The binder covers a surface of a Rhodospirillales protein-tyrosine-phosphatase that is built mostly from loops, with helical segments alongside. The loops present tyrosines, histidines and acidic side chains, and the binder, a helical minibinder of 64 residues, lies across them. All structures and binding outcomes described here are computed predictions, and none has been measured in an experiment.

Target sequence: MKKYAVLFVCTGNICRSPAADGILRHKLQAENLDPFVVTDSVGTHSYHIGEPPTRTGLKLAAKRGYDYSDLRARQLSTADFENFDLILAMDFGHLEIIQGKCPEKYQNKIGMFLYYSPLDDKEVKDPYYGGPQDYENMLDVIETGVSNLVDHLKTQINDH

Starting binder sequence: DLDRIEARLRELARADPLDPEVRRAARAFVRDELPVLERIVERGGSWDARLALAGVRHMGRQLR

Modelled complex:
Amino acid sequence: MKKYAVLFVCTGNICRSPAADGILRHKLQAENLDPFVVTDSVGTHSYHIGEPPTRTGLKLAAKRGYDYSDLRARQLSTADFENFDLILAMDFGHLEIIQGKCPEKYQNKIGMFLYYSPLDDKEVKDPYYGGPQDYENMLDVIETGVSNLVDHLKTQINDH
Amino acid sequence: DLDRIEARLRELARADPLDPEVRRAARAFVRDELPVLERIVERGGSWDARLALAGVRHMGRQLR
Repeated sequence: MKKYAVLFVCTGNICRSPAADGILRHKLQAENLDPFVVTDSVGTHSYHIGEPPTRTGLKLAAKRGYDYSDLRARQLSTADFENFDLILAMDFGHLEIIQGKCPEKYQNKIGMFLYYSPLDDKEVKDPYYGGPQDYENMLDVIETGVSNLVDHLKTQINDH
Repeated sequence: DLDRIEARLRELARADPLDPEVRRAARAFVRDELPVLERIVERGGSWDARLALAGVRHMGRQLR
């Protein structure tokens, strides 16, 4: 049976989207949902292709029990729109780019990551030019978003 | 032109974000090239031009 595929999208795929990818992967494994759901992440831009996630992000996520150091940045491709079931933008700039590139028939796959969360702010701020606290804030927001996203995904894999 | 702006954007985006020299160069780049990119896109820019504009705008927001 084909797994339900979730794609996270940010600018460079080294800060925000790999954290969402890695944290969701961890949560799926913890709930034994990994046979039914697969996660991945990409960037809108090519700046960091092949790079691991930022060291600061990896260090702080590790203190929370998440390890996504195996991830390497890649750029969004047209094949991603066909291959993924849910494509989640980390901010409204990413949303606009994804929508502009996406074939019409796949537009219903696109959404905002934080629309699943109760948070008022629906964007994950980019910590790239910030310090450790900016990364902590990012991880807090992503954990909230992922927790709510898992509840949504359970309804998707139970669909007939 | 677009090729020159894209090359510089990539160079700055890959440089050390904590280096004051990099941050200063990135701010100057945004100031100087954002209007140029906006004009290119306004005149019917390609997908690549729209993507570059998004990248330069993002960089500018992060460096305020």

Each design makes one swap in the incumbent, the best binder so far, and is compared with it. The starting sequence is the first incumbent.

The first design, L9->F in helix 1 of the binder, is predicted to bind worse. The leucine rests against target Y47, whereas the phenylalanine variant cannot be placed on the target with confidence. A rigid aromatic ring may be too bulky for the space beside this tyrosine.

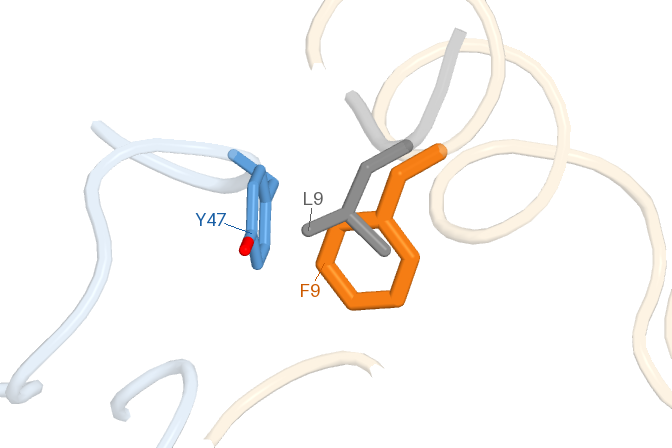
The L9->F swap beside target Y47, with the old side chain in gray, the new one in orange and the target residue in blue. Only one of the repeated predictions is pictured each time, with dashes for its possible hydrogen bonds; the text follows the consensus of the predictions, so the two can differ.

L51->H, in helix 3, ranks lower. Binder L51 lies against target H45 and I97, and its backbone forms a hydrogen bond to H45. With histidine there is no reliable binding geometry, which suggests that a flat, polar ring is a poor substitute for leucine next to the nonpolar I97.

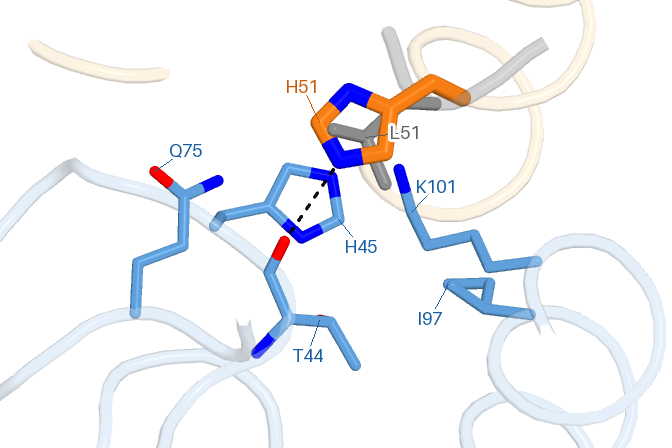
The L51->H swap among target T44, H45, Q75, I97 and K101.

Near the end of helix 3, Q62->H is predicted to be tolerated, ranking about level with the incumbent, and is not kept. Histidine retains the glutamine's contacts with target D126 and Y129 but lacks its hydrogen bond to the D126 backbone. That bond therefore appears to contribute little.

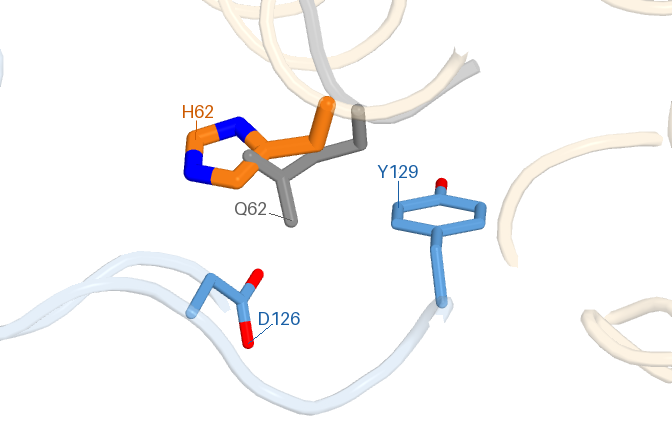
The Q62->H swap with target D126 and Y129.

The neighboring swap L63->M leaves the ranking essentially unchanged, so leucine stays. Either side chain touches target Y129, although binder Q62 loses its side-by-side contact with target D126 in the variant. This edge of Y129 seems to accept a branched or a linear hydrophobic partner.

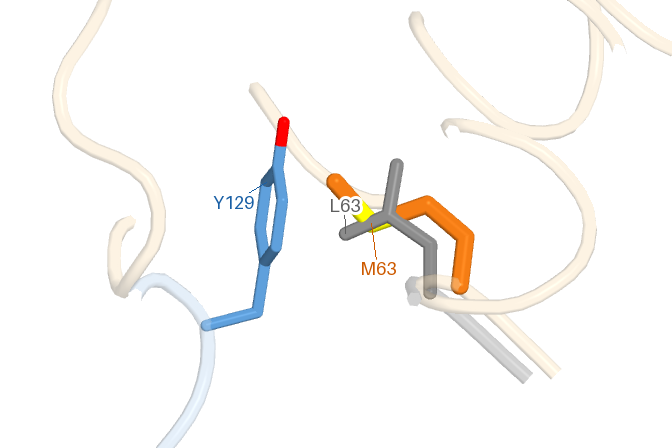
The L63->M swap next to target Y129.

In helix 2, R23->L is predicted to bind about as well as the incumbent and is not adopted. The arginine lies along target Y129 and donates a hydrogen bond to its backbone, while leucine keeps only the nonpolar contact. The hydrocarbon part of the side chain may supply much of what this position contributes.

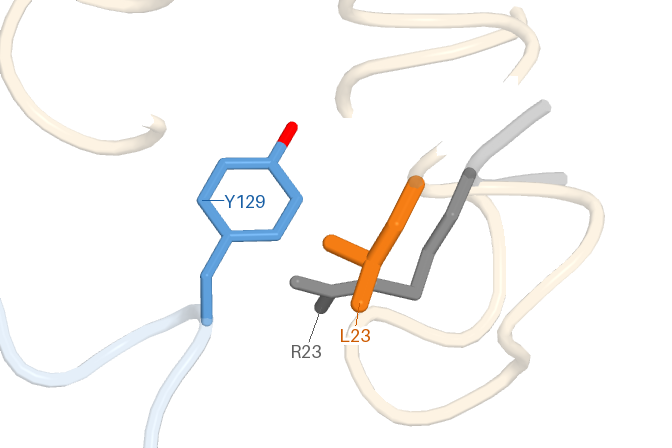
The R23->L swap beside target Y129.

R14->N, in helix 1, is predicted to be damaging. The arginine contacts target Y47, hydrogen-bonds to its backbone and forms a salt bridge with target E51. The variant has no dependable placement. Asparagine is short and uncharged, so it cannot form the salt bridge and probably falls short of the other partner too.

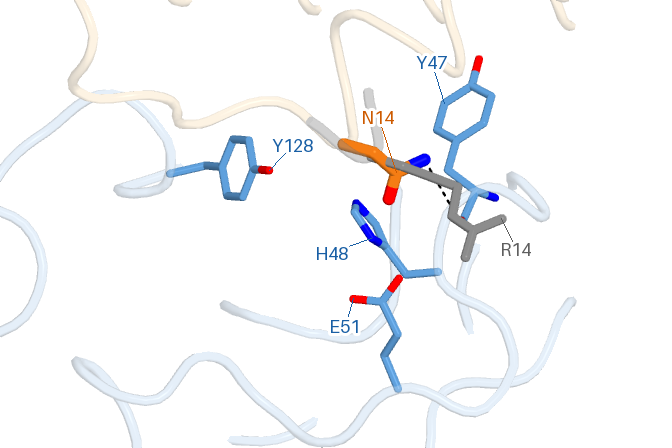
The R14->N swap with target Y47, H48, E51 and Y128.

One position earlier, A13->D also ranks lower. The alanine sits against target Y47, with its backbone hydrogen-bonded to target H48 and Y128, and the aspartate variant yields no trustworthy complex. A carboxylate is costly to strip of water in such a close approach, and it may also be repelled by the nearby target E51.

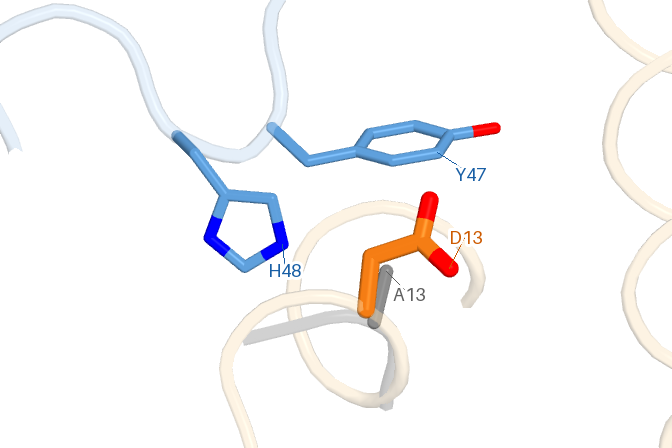
The A13->D variant laid onto the incumbent's pose, near target Y47 and H48.

The design carrying M59->W in helix 3 is predicted to bind worse. The methionine only grazes target Y129, and with tryptophan the binder's position becomes uncertain. So slight a contact does not explain the loss, though the large indole may crowd its surroundings.

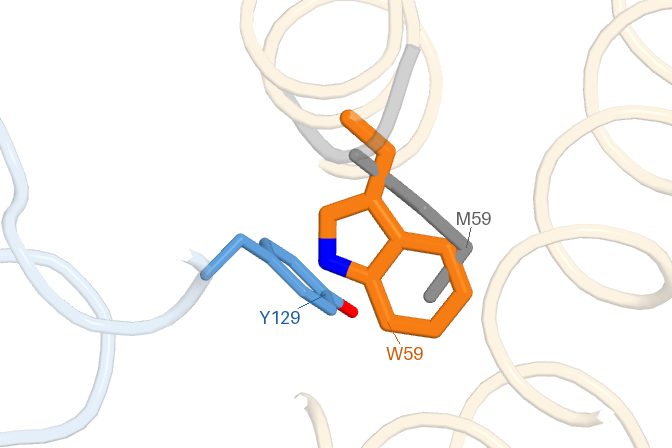
The M59->W swap near target Y129.

L9->I is predicted to be advantageous, and this design becomes the incumbent. Isoleucine meets target Y47 from helix 1 as leucine does, and the differences arise elsewhere. In helix 3, binder M59 now settles against target Y129 and binder Q62 gains a hydrogen bond to target D126. In helix 1, binder A13 draws away from Y47, and binder R14 loses both its bond to the Y47 backbone and its salt bridge with target E51. The beta-branched side chain may shift how the binder is seated, but these mixed changes do not clearly account for the gain.

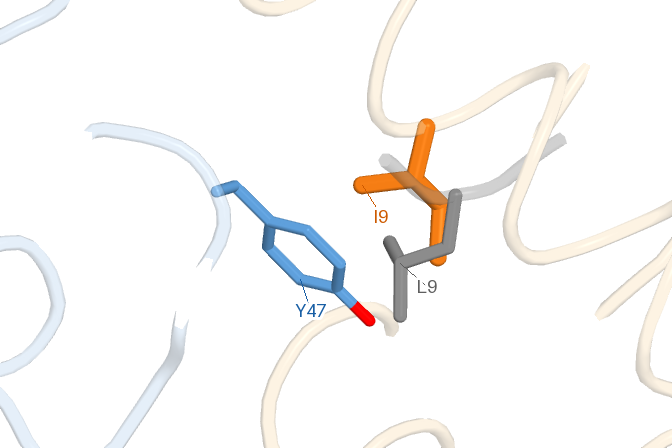
The L9->I swap against target Y47.

On the new I9 background, W47->Y in helix 3 ranks lower. The binder's tryptophan covers target G100, whereas tyrosine merely brushes target I97 and K101. Glycine leaves a shallow patch on a helix surface, and the broad indole probably fills it better than a single ring can.

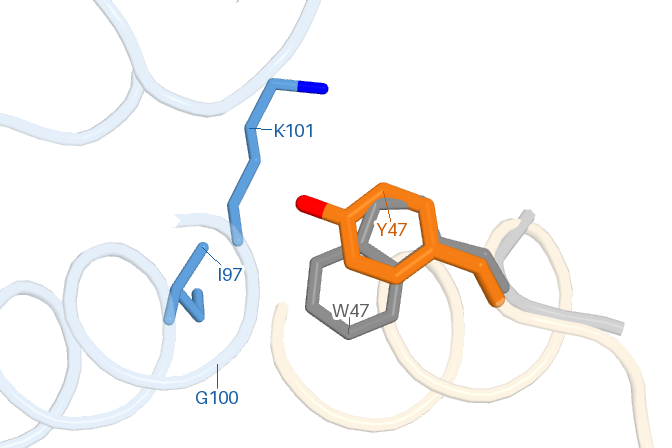
The binder's W47->Y swap facing target I97, G100 and K101.

P17->M, in the loop after helix 1, is predicted to be severely damaging. The proline nestles against target Y128 and Y129, and no well-defined complex emerges without it. Proline rings stack well on aromatic faces and also restrain the backbone, so a flexible methionine may sacrifice both the fit and the shape of the loop.

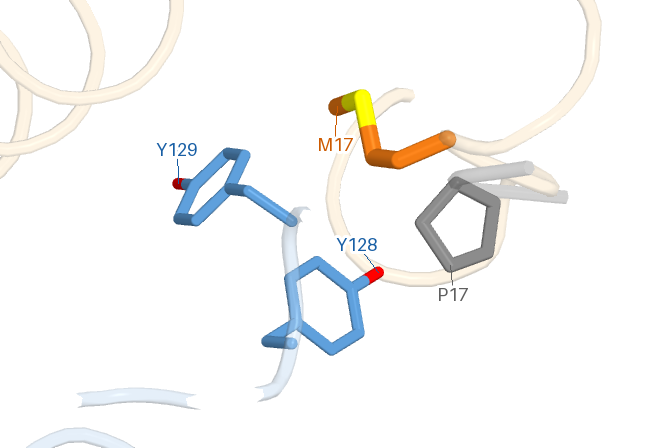
The P17->M swap with target Y128 and Y129.

With L51->M in helix 3, the binder is predicted to bind worse. Methionine preserves the contacts with target H45 and I97, along with the backbone hydrogen bond to H45. Further along the helix, binder H58 gains a hydrogen bond to target T11 and binder Q62 reaches target Y128, but Q62 loses its bond to the target D126 backbone and binder M59 leaves target Y129. This exchange gives no clear cause, although branched leucine may fit the site more snugly.

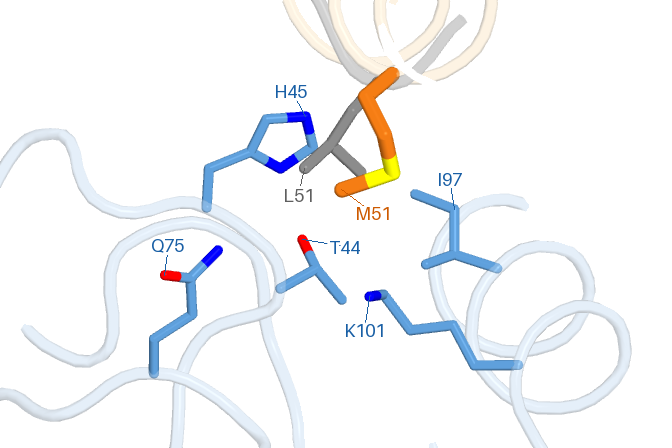
The L51->M swap surrounded by target T44, H45, Q75, I97 and K101.

R23->K ranks higher and joins I9 in the incumbent. Like arginine, lysine extends from helix 2 along target Y129 and hydrogen-bonds to its backbone, so the contacts do not explain the improvement. Since leucine ranks level with arginine on the starting background, charge alone is an unlikely reason. The slimmer lysine may simply make the same interactions more easily.

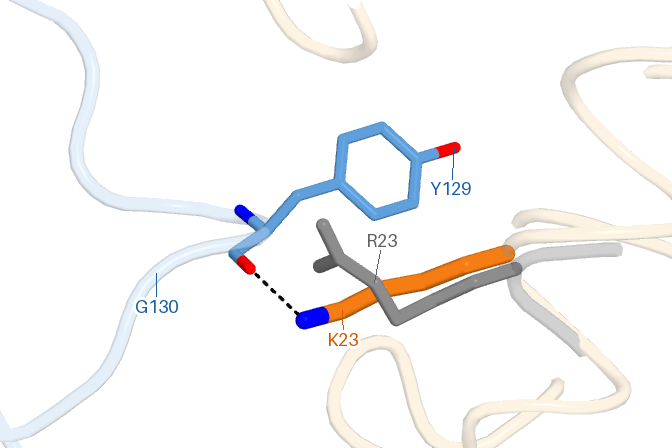
The R23->K swap beside target Y129 and G130.

G55->Y, in the middle of helix 3, is predicted to bind far better, and it is carried forward with I9 and K23. Glycine scarcely reaches target H45, while tyrosine lies against target T11, H45 and Y47. The ring probably fills a vacant space between target loops, and replacing glycine may also steady the helix. Binder Q62 loses its hydrogen bond to target D126, again suggesting that hydrogen bonds from this position are dispensable.

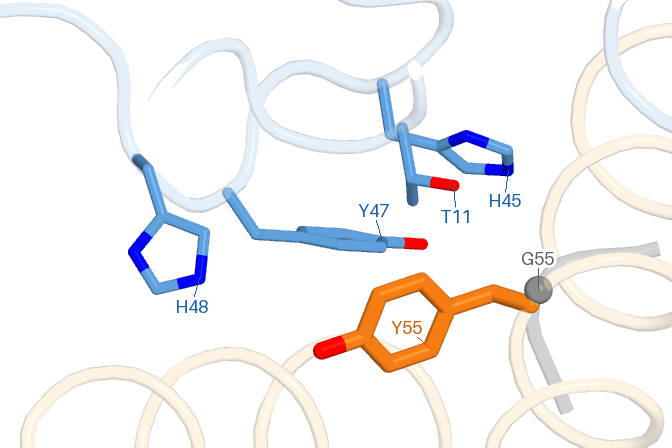
The G55->Y swap among target T11, H45, Y47 and H48.

Against this incumbent, L51->R ranks far lower. The leucine still spans target H45 and I97, but the arginine variant finds no convincing position on the target. A long, charged side chain is probably hard to accommodate against the hydrophobic I97.

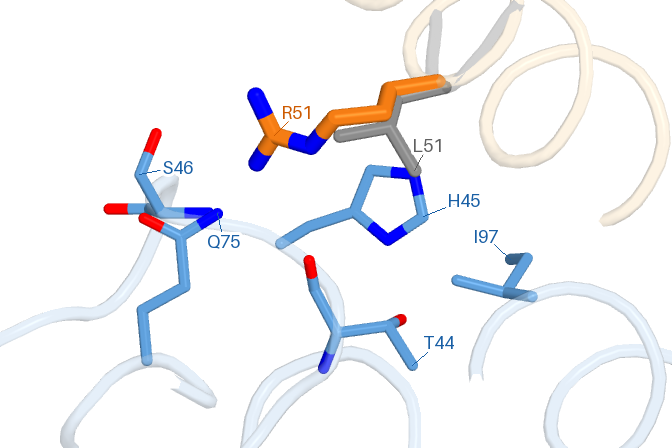
The L51->R variant laid onto the incumbent's pose, with target T44, H45, S46, Q75 and I97.

L51->Q is likewise predicted to be strongly damaging. The leucine's contacts with target H45 and I97 give way to an arrangement too uncertain to interpret. Glutamine is neutral and close to leucine in size, so this site seems to depend on nonpolar character and shape, beyond the mere absence of charge.

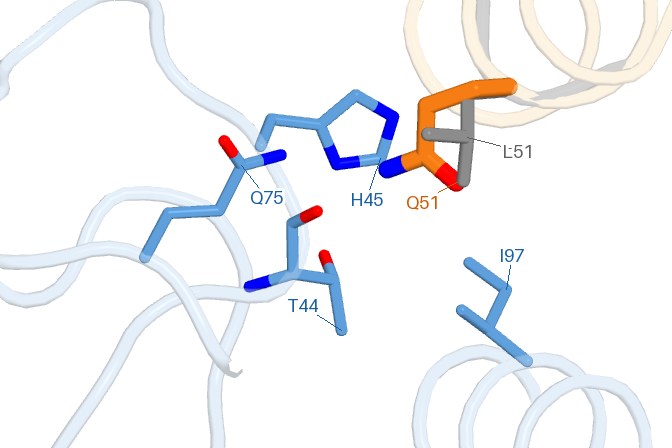
The L51->Q swap near target T44, H45, Q75 and I97.

A13->K, in helix 1, is predicted to bind far worse. In the incumbent, the alanine has only glancing contact with target Y47, H48, E51 and Y128. Lysine lies against Y47 and H48, hydrogen-bonds to the Y47 backbone, forms a salt bridge with E51 and bonds to Y128 through its own backbone. Elsewhere, binder L18 meets target G130 and binder Q62 regains hydrogen bonds to target D126, while binder W47 loses contact with target I97. These mostly added contacts do not explain so large a drop. One possibility is that the longer side chain tilts the binder away from the hydrophobic patch at I97.

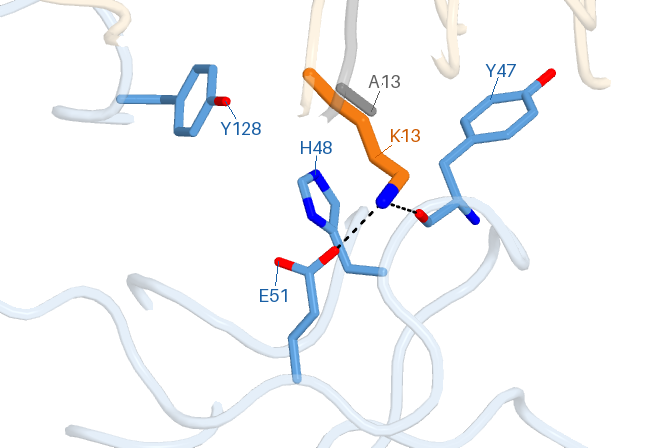
The A13->K swap with target Y47, H48, E51 and Y128.

The best design overall combines L9->I, R23->K and G55->Y. It ranks far higher than the starting binder, and its interface is predicted with confidence.

Final binder sequence: DLDRIEARIRELARADPLDPEVKRAARAFVRDELPVLERIVERGGSWDARLALAYVRHMGRQLR

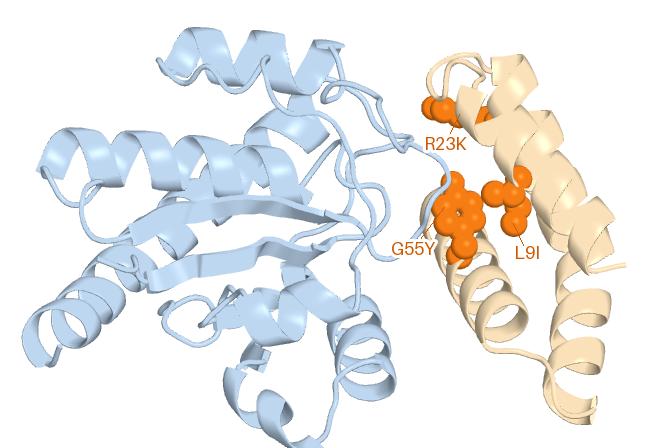
The whole final complex, with the target in pale blue, the binder in pale orange and the side chains that differ from the start as orange spheres.

The predictions favor a binder that covers this target's loop tyrosines and its helical patch with closely fitted, largely nonpolar side chains. The largest gain comes from a tyrosine at binder position 55, spanning target T11, H45 and Y47. Target Y47 is also served by a branched aliphatic residue at position 9, preferably isoleucine, by a hydrogen bond from binder E6, and by binder R10, which additionally bonds to target S46. Target Y128 and Y129 favor proline at position 17, with lysine at 23 reaching the Y129 backbone. Leucine is preferred at 51, between target H45 and I97, and tryptophan at 47, over target I97, G100 and K101. Binder H58 adds a hydrogen bond to target D126, while positions 62 and 63 accept the modest changes tried.

The predictions disfavor polar, charged or unbranched replacements at binder position 51, methionine in place of the loop proline, a smaller ring at 47, and bulky aromatics at 9 or 59. Shortening binder R14 to asparagine is also unfavorable on the starting background. Position 13 is best left small and uncharged, even where a longer side chain offers additional polar contacts.